Target, a cupin type-2 domain-containing protein from Bacillales: MKKQKLTDFVEYNKERFTKHVIFNEGDSTVFVLNFEPGQSLPAHKHPGANVYLLVLQGQGVFSINQEQIDVVKDDVVFCPGDEEMAFTNNGKTNASLYVMLAKDGKNA

Starting antibody Fv, with heavy (HC) and light (LC) chains each numbered sequentially: VH: QVQLVQSGAEVKKPGSSVKVSCKASGYDFTWLQINWVRQAPGQGLEWMGEIYIYDGDAYYNEKFKAKATITADKSTSTAYMELSSLRSEDTAVYYCARGEWFWDDGFDYWGQGTTVTVSS VL: DIQMTQSPSSLSASVGDRVTITCRASQDINEELNWYQQKPGKAPKLLIYYAKKLESGVPSRFSGSGSGTDFTFTISSLQPEDIATYFCQQFYNNRYTFGGGTKVEIK

Structure prediction before any mutation:
């Protein structure tokens, strides 16, 4: 058993969003993404993985398969690996996402 | 199978520019990232920057921000890095590499490298 | 930027020897570190990721350990084909910094 404290992985950088890994175990990785206002994760896909995430704090907009989805704290999102995803913190406060990627077996 | 094939060696004069290409095959190039890494003679490796292919968004190591321009052409599955105002210190091997930032498994596929020699 | 201090810069060892290479980060980077092998004239090849995980197809004589600031790469029994330069790479905070490299030779 491993225990971590989420606040240890929340760190913001004025130049670019940050990523801090909490767990990397077996076929899964768990990390926090941290965005100052205006910062973005550009559009990309996650081949062979499913994406599960929770908005830990703040707000933003996802673009998933070119559909925009507004999110706030406590929202949960699922994105399969063959759908493109982008995220922008379009608010005035910092945003953090708790993210888990799990291999879906298609490319294993 | 994943493959990155780079353009051939270049010999350049100081003050000129060079554009190195990196053609990808065997995976979904449009939706992933390409990284560029420099290795000067007798020196270690230096990460220069990355590009998200679909949007063309590039992020640079601050050291190379004024030197390098990273671009991509989705229609030919090719990434590019242009070096401007070449100096003898820019003599190096330049690699492109694929990394899936979200798996934390490093750069798993590399191009063969492109030697750029800057001489007067 | 996070500095990676790799040591030694070079070493010579006999076939069958245990080889140890270290990297020290200028700040805590958890386990966000990889190890690469580069043979002369070739591109680097990933060996170890996330400090200790072996990349597919890599011989088990290669291993990694460490966390925080101090990391170790080990070849348990040096083979002739292991002549190469080895690099650590940190990936903390969406940035990449390589160590200076360690050239490994057979004496």
């Amino acid at each position: 058993m491993k225990k971590q404290k989420l606040t240890d992985f929340v760190e913001y950088n004025k130049e670019r969003f940050t990523k801090h890994v909490i767990f990397n175990e077996g076929d899964s990785t768990v990390f926090v993404l941290n965005f100052e206002p205006g910062q973005s994760l550009p559009a990309h896909k996650h081949p062979g993985a499913n994406v599960y995430l929770l908005v830990l704090q703040g707000q933003g907009v996802f673009s998933i398969n070119q559909e925009q989805i507004d999110v706030v704290k406590d929202d949960v999102v699922f994105c399969p690996g063959d759908e493109e995803m982008a995220f922008t913190n379009n608010g005035k406060t910092n945003a953090s996402l708790y993210v888990m990627l799990a291999k879906d077996g298609k490319n294993a | 199978q994943v493959q990155l094939v780079q353009s051939g060696a270049e010999v350049k004069k100081p003050g000129s520019s060079v554009k190195v290409s990196c053609k990808a095959s065997g995976y979904d190039f449009t939706w992933l990232q390409i990284n560029w890494v420099r290795q000067a003679p007798g020196q270690g490796l230096e990460w220069m920057g990355e590009i998200y292919i679909y949007d063309g968004d590039a992020y640079y190591n601050e050291k190379f921000k004024a030197k390098a321009t990273i671009t991509a052409d989705k229609s030919t599955s090719t990434a590019y890095m242009e070096l401007s105002s070449l100096r003898s210190e820019d003599t190096a091997v330049y690699y492109c590499a694929r990394g899936e930032w979200f798996w934390d498994d490093g750069f798993d596929y590399w191009g063969q490298g492109t030697t750029v020699t800057v001489s007067s | 930027d996070i500095q990676m201090t790799q040591s030694p810069s070079s070493l010579s060892a006999s076939v069958g020897d245990r080889v140890t290479i270290t990297c020290r980060a200028s700040q805590d980077i958890n386990e966000e570190l990889n190890w690469y092998q580069q043979k002369p004239g070739k591109a680097p090849k990933l060996l170890i990721y996330y400090a200790k995980k072996l990349e597919s197809g890599v011989p088990s004589r290669f291993s990694g350990s460490g966390s925080g600031t101090d990391f170790t790469f080990t070849i348990s029994s040096l083979q002739p084909e292991d002549i190469a330069t080895y690099f650590c790479q940190q990936f903390y905070n969406n940035r990449y910094t390589f160590g200076g490299g360690t050239k490994v030779e057979i004496k």

All structures and binding outcomes described here are computational predictions, and none comes from an assay.

## Mutant 1

The HC W101G, LC N93S mutant is predicted to bind about as well as the parent sequence, here the starting design. In CDR-H3, HC Trp101 contacts target Lys19, Phe31, Leu33, Leu41 and His44, while LC Asn93 in CDR-L3 meets target Thr18 and His20. Neither replacement keeps a steady contact. The pose shifts and HC Trp103 reaches target Phe31 and His44, which may compensate. The changes are not retained.

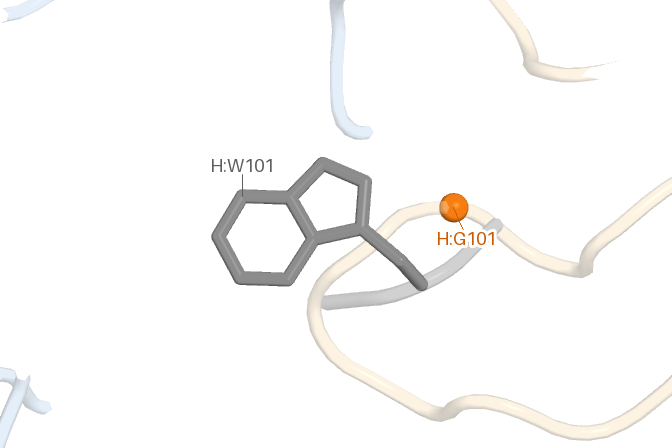
HC W101G, with the old binder overlaid on the new pose and no target residue near enough to draw; close-ups show old side chains in gray, new ones in orange and target residues in blue. Throughout, dashed lines are the polar contacts of just the one model drawn; the text counts only contacts that most of the models share.

## Mutant 2

With HC L32R and LC Y92A introduced, the antibody is expected to be a far looser partner, and the parent sequence stands. HC Leu32 (CDR-H1) rests against target Pro47, and LC Tyr92 (CDR-L3) against target His20. Both contacts disappear and the pose moves. Charged arginine may suit the nonpolar proline poorly, and alanine lacks tyrosine's reach, but their effects cannot be separated.

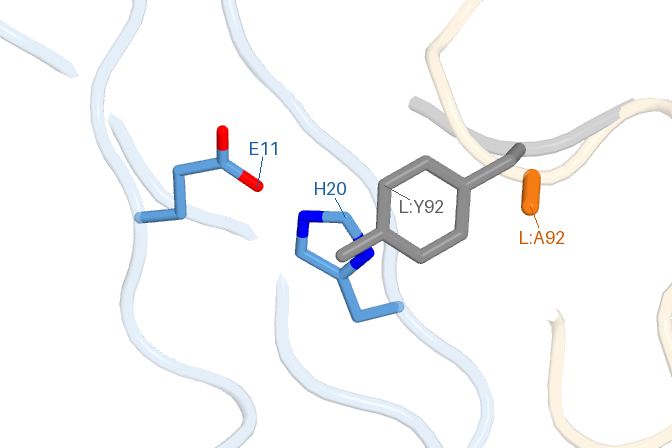
LC Y92A, with target Glu11 and His20.

## Mutant 3

Our model suggests that HC Y59E with LC K53M severely hinders recognition, so neither is kept. Glutamate at HC 59 (CDR-H2) still touches target Arg16. LC Lys53 (CDR-L2) hydrogen-bonds to target Asn24, including its backbone, which methionine's side chain cannot replicate. The salt bridge to target Lys19 also passes from HC Asp104 to HC Asp105. The lost hydrogen bonds plausibly contribute.

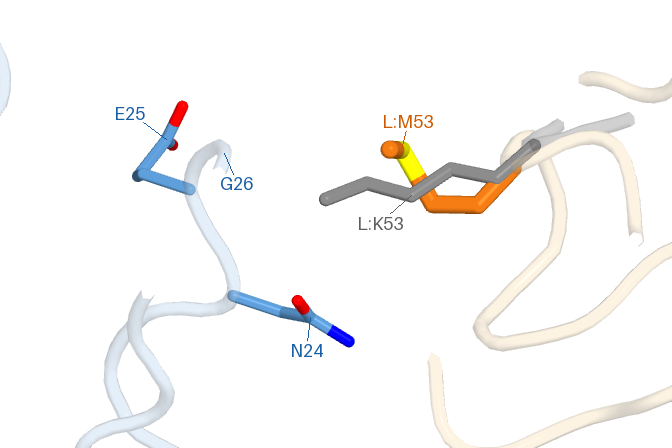
LC K53M, with target Asn24, Glu25 and Gly26.

## Mutant 4

HC W31F with HC E50K is likely detrimental to binding and is not adopted. Phenylalanine preserves the contacts of HC Trp31 (CDR-H1) with target Ala43, His44, Lys45 and Glu84. Charge reversal at HC 50 (CDR-H2), however, removes a salt bridge to target Arg16, and the pose shifts. The lysine is thus the more probable cause.

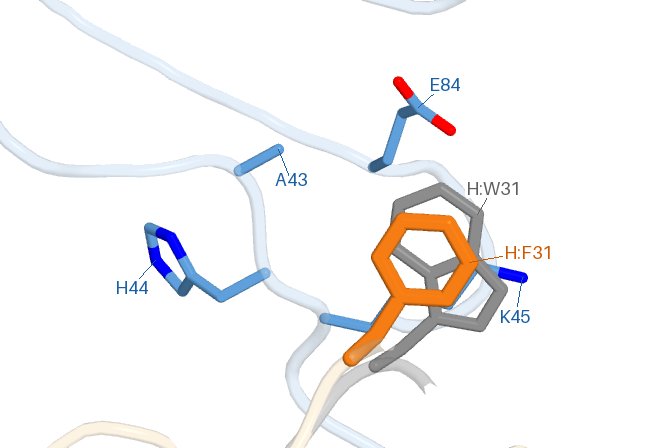
HC W31F, with target Ala43, His44, Lys45 and Glu84.

## Mutant 5

We expect HC Y54R, HC Y59M, HC F102R and LC K53R together to weaken binding greatly, leaving the parent sequence in place. The original residues engage target Gln66, Arg16, the His44/His46/Leu101 patch and Asn24, respectively. The mutant cannot be placed reliably on the target, so its contacts offer no explanation. A charge at the largely hydrophobic HC 102 site in CDR-H3 is one possible liability.

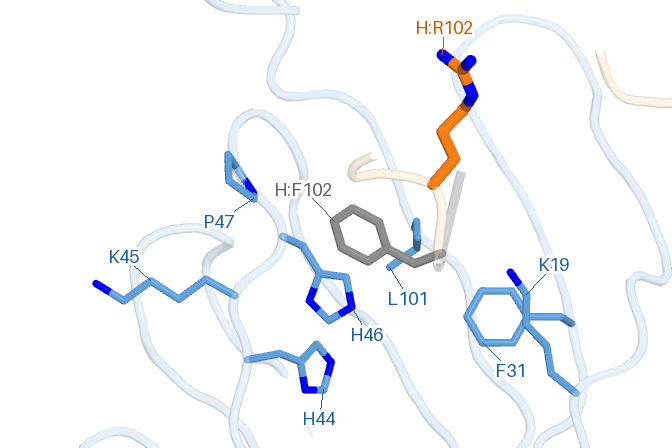
HC F102R, with target Lys19, Phe31, His44, Lys45, His46, Pro47 and Leu101.

## Mutant 6

For HC F102Y, LC Y50W, LC Y92D and LC N93E, the computed effect is strongly unfavorable, and all are discarded. HC Tyr102 adds hydrogen bonds to target His44 and His46, and LC Trp50 (CDR-L2) maintains contact with target Val21 and Asn24. The acidic changes look more costly: LC Asp92 loses target His20, and LC Glu93 lies near target Glu11, where repulsion is likely.

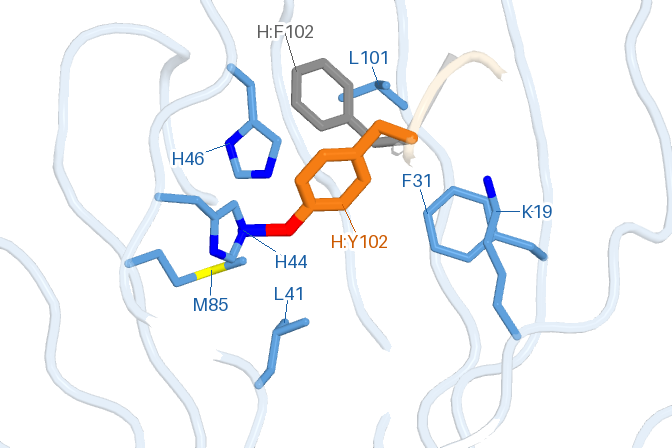
HC F102Y, with target Lys19, Phe31, Leu41, His44, His46, Met85 and Leu101.

## Mutant 7

The HC D55A mutant, set against the parent sequence, is a stronger predicted binder and becomes the new parent. HC Asp55 (CDR-H2) hydrogen-bonds to the backbone of target Ala43, whereas alanine only grazes target Pro42 and Ala43. No added contact explains the gain. Shedding water from a carboxylate beside these nonpolar residues may cost more than the hydrogen bond returns.

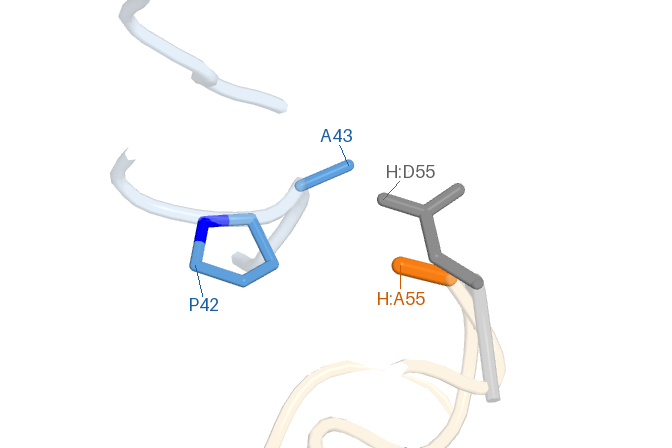
HC D55A, with target Pro42 and Ala43.

## Mutant 8

Engineering in HC Y52W and LC N94A gives a tighter modelled partner, and both are carried forward. Tryptophan at HC 52 (CDR-H2) meets target Leu41, Pro42 and His44, as tyrosine does, perhaps covering them more fully. Alanine at LC 94 (CDR-L3) gives up contact with target Phe17 and a backbone hydrogen bond to target Arg16. Nearby, HC Tyr54 gains a hydrogen bond to target Glu84. Neither change can be credited alone.

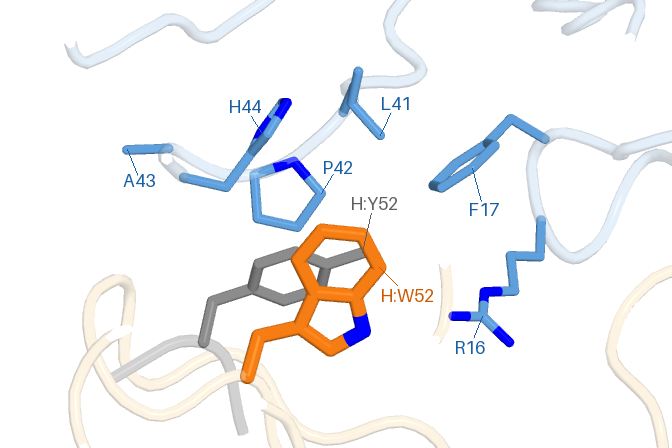
HC Y52W, with target Arg16, Phe17, Leu41, Pro42, Ala43 and His44.

## Mutant 9

The model indicates that HC W101A hinders recognition, so tryptophan stays. Its contacts with target Phe17, Lys19 and Leu33 and its backbone hydrogen bond to that lysine are lost; alanine merely brushes target His46. The large ring appears useful in this parent. Mutant 1 tolerates glycine here, but with a different parent, a second change and a shifted pose, so the ring's value probably depends on context.

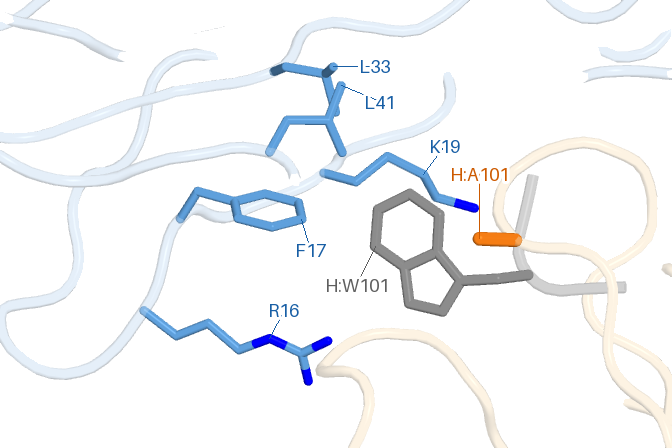
HC W101A, with target Arg16, Phe17, Lys19, Leu33 and Leu41.

## Mutant 10

Relative to the parent sequence, HC E50D with HC Y54K is probably detrimental to binding and is not retained. The shorter HC Asp50 still pairs with target Arg16, and HC Lys54 (CDR-H2) trades tyrosine's packing and hydrogen bond at target Glu84 for a salt bridge. Meanwhile, HC Phe102 loses target Leu41 and its backbone hydrogen bond to target Lys19. The new charge pair seems insufficient compensation.

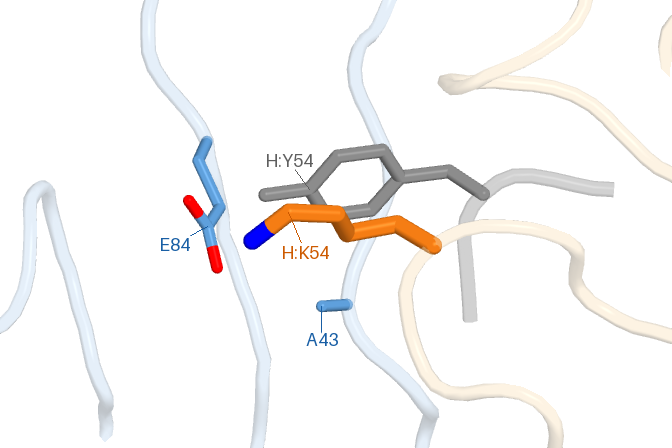
HC Y54K, with target Ala43 and Glu84.

## Mutant 11

We anticipate that HC W52I, HC A55M, HC F102T and LC A94W sharply weaken binding, and none is kept. HC Met55 remains against target Pro42, and LC Trp94 reaches target Arg16. However, HC Ile52 loses target Leu41 and His44, and HC Thr102 loses target Phe31, Leu41, His44 and Leu101. Removing these two aromatic rings probably leaves the central surface poorly covered.

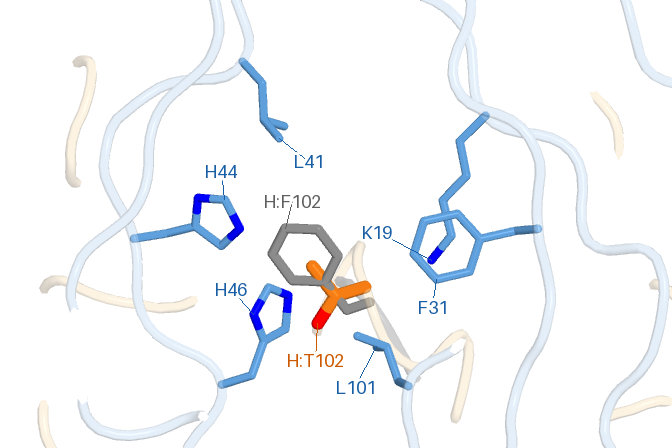
HC F102T, with target Lys19, Phe31, Leu41, His44, His46 and Leu101.

## Mutant 12

The computed effect of HC Y59T is roughly neutral, and the parent sequence is unchanged. HC Tyr59 lies against target Arg16 and Pro42. The smaller threonine relinquishes the proline but adds a hydrogen bond to the arginine. The exchange appears even, suggesting that a ring is not essential here.

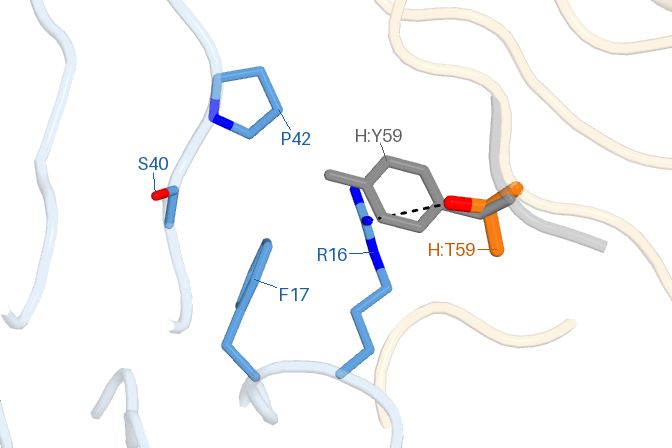
HC Y59T, with target Arg16, Phe17, Ser40 and Pro42.

## Mutant 13

The mutant carrying HC Y54V, HC F102H, HC W103E and LC Y92N is a much weaker predicted binder and is set aside. HC Val54 still touches target Ala43 and Glu84, and LC Asn92 hydrogen-bonds to target His20. The main losses fall in CDR-H3. HC His102 retains only target His46 and Leu101, and the packing of HC Trp103 against target Asp27, Ser28, Thr29, Leu101 and Lys103 gives way to glancing glutamate contacts. Smaller, more polar residues seem ill suited to this surface.

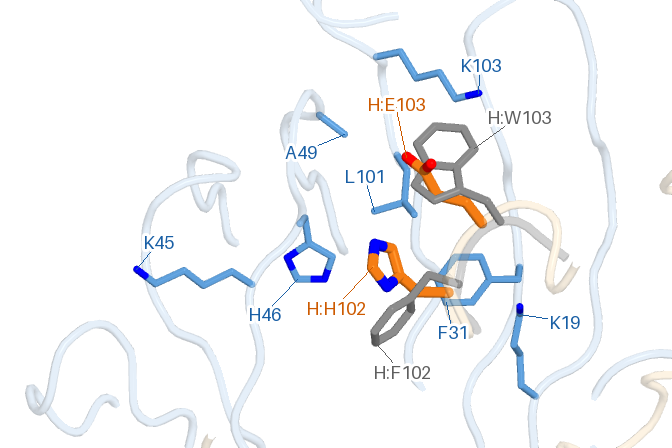
HC F102H and HC W103E, with target Lys19, Phe31, Lys45, His46, Ala49, Leu101 and Lys103.

## Mutant 14

If HC E50H and HC Y54R are introduced, a looser partner is predicted, so the parent sequence is kept. HC His50 scarcely contacts target Arg16, forfeiting the salt bridge, while HC Arg54 forms one with target Glu84. As in mutant 10, a basic residue at HC 54 yields no net gain, although each is tested alongside a change at HC 50.

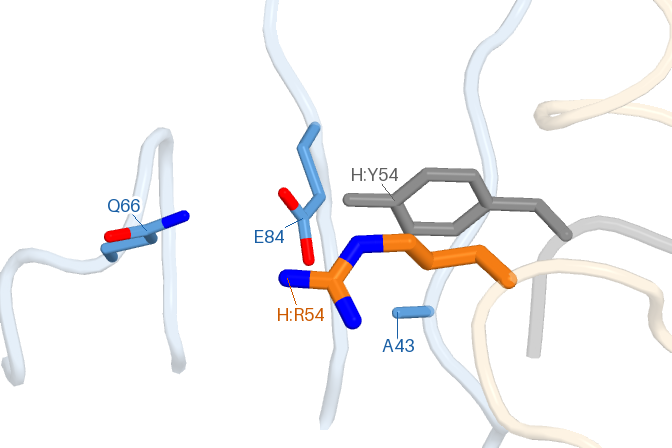
HC Y54R, with target Ala43, Gln66 and Glu84.

## Mutant 15

Our model suggests that HC F102I impairs recognition, and phenylalanine is retained. Isoleucine preserves the backbone hydrogen bond to target Lys19 and contacts with target Phe31, His46 and Leu101, but misses target Leu41 and His44. This isolated change implies that hydrophobicity alone is insufficient and that the broad, flat ring fits better.

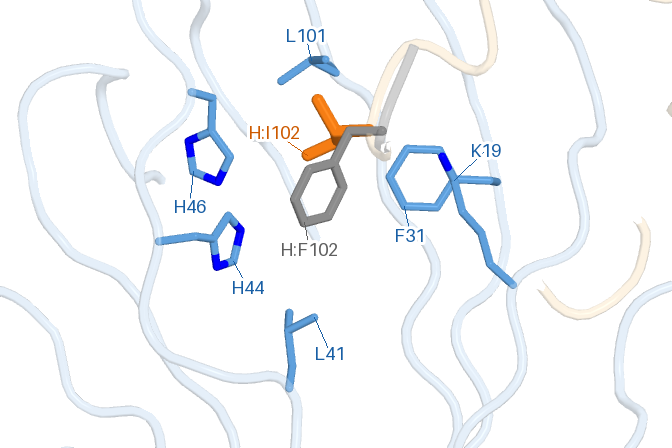
HC F102I, with target Lys19, Phe31, Leu41, His44, His46 and Leu101.

## Mutant 16

HC I53P, HC Y54L, HC D57V and LC N30Y are together likely beneficial for binding, and all are adopted. In CDR-H2, HC 53 makes no steady contact before or after. HC Leu54 loses the hydrogen bond to target Glu84 but nestles against that residue and target His44, while HC Val57 replaces a charge beside target Pro42. In CDR-L1, LC Asn30 only skims target Val21, whereas tyrosine reaches target Phe9. Better nonpolar matching may explain the gain, though no change is isolated.

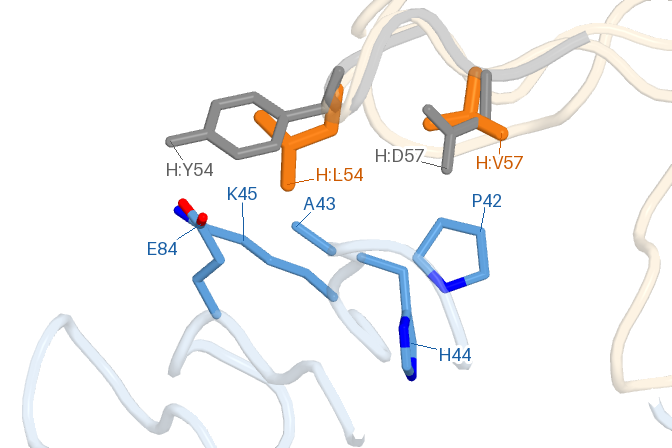
HC Y54L and HC D57V, with target Pro42, Ala43, His44, Lys45 and Glu84.

## Final design and target preferences

Mutant 16 is the best design overall, with a confidently modelled interface and far better predicted binding than the start. It carries HC Y52W, I53P, Y54L, D55A and D57V, and LC N30Y and N94A.

Final sequence: VH: QVQLVQSGAEVKKPGSSVKVSCKASGYDFTWLQINWVRQAPGQGLEWMGEIWPLAGVAYYNEKFKAKATITADKSTSTAYMELSSLRSEDTAVYYCARGEWFWDDGFDYWGQGTTVTVSS VL: DIQMTQSPSSLSASVGDRVTITCRASQDIYEELNWYQQKPGKAPKLLIYYAKKLESGVPSRFSGSGSGTDFTFTISSLQPEDIATYFCQQFYNARYTFGGGTKVEIK

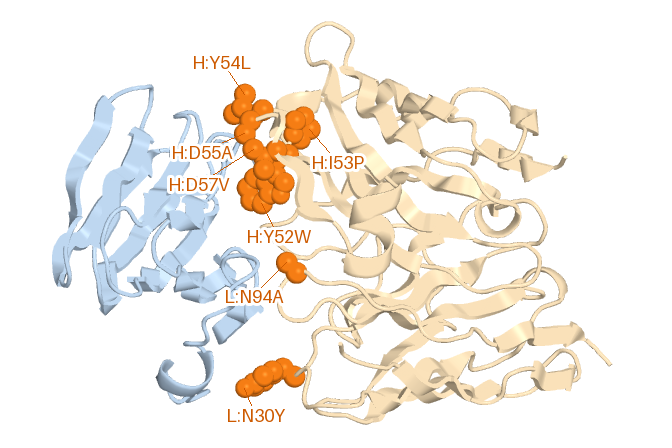
The final complex, with the target pale blue, the binder pale orange and side chains that differ from the start as orange spheres.

The predictions favor an aromatic CDR-H3, with HC Trp101, Phe102 and Trp103 covering the target surface around Lys19, Phe31, His44, His46 and Leu101. Single changes support HC Phe102 and, depending on context, HC Trp101. Around target Leu41 to His44, they favor a nonpolar CDR-H2: tryptophan at HC 52, leucine at HC 54, alanine at HC 55 and valine at HC 57, of which only the alanine is tested alone. HC 59 accepts tyrosine or threonine.

Around this core, the best models keep acidic HC Glu50 and HC Asp104 paired with target Arg16 and Lys19, and the hydrogen-bond donor LC Lys53 at target Asn24. LC Tyr92 and LC Tyr30 supply rings for target His20 and Phe9.

The predictions disfavor smaller or charged residues in the CDR-H3 aromatic run and aspartate at HC 55. With less certainty, because the changes come in combination, they also argue against removing the acid at HC 50, placing a base at HC 54, or introducing acids at LC 92 and 93 near target Glu11.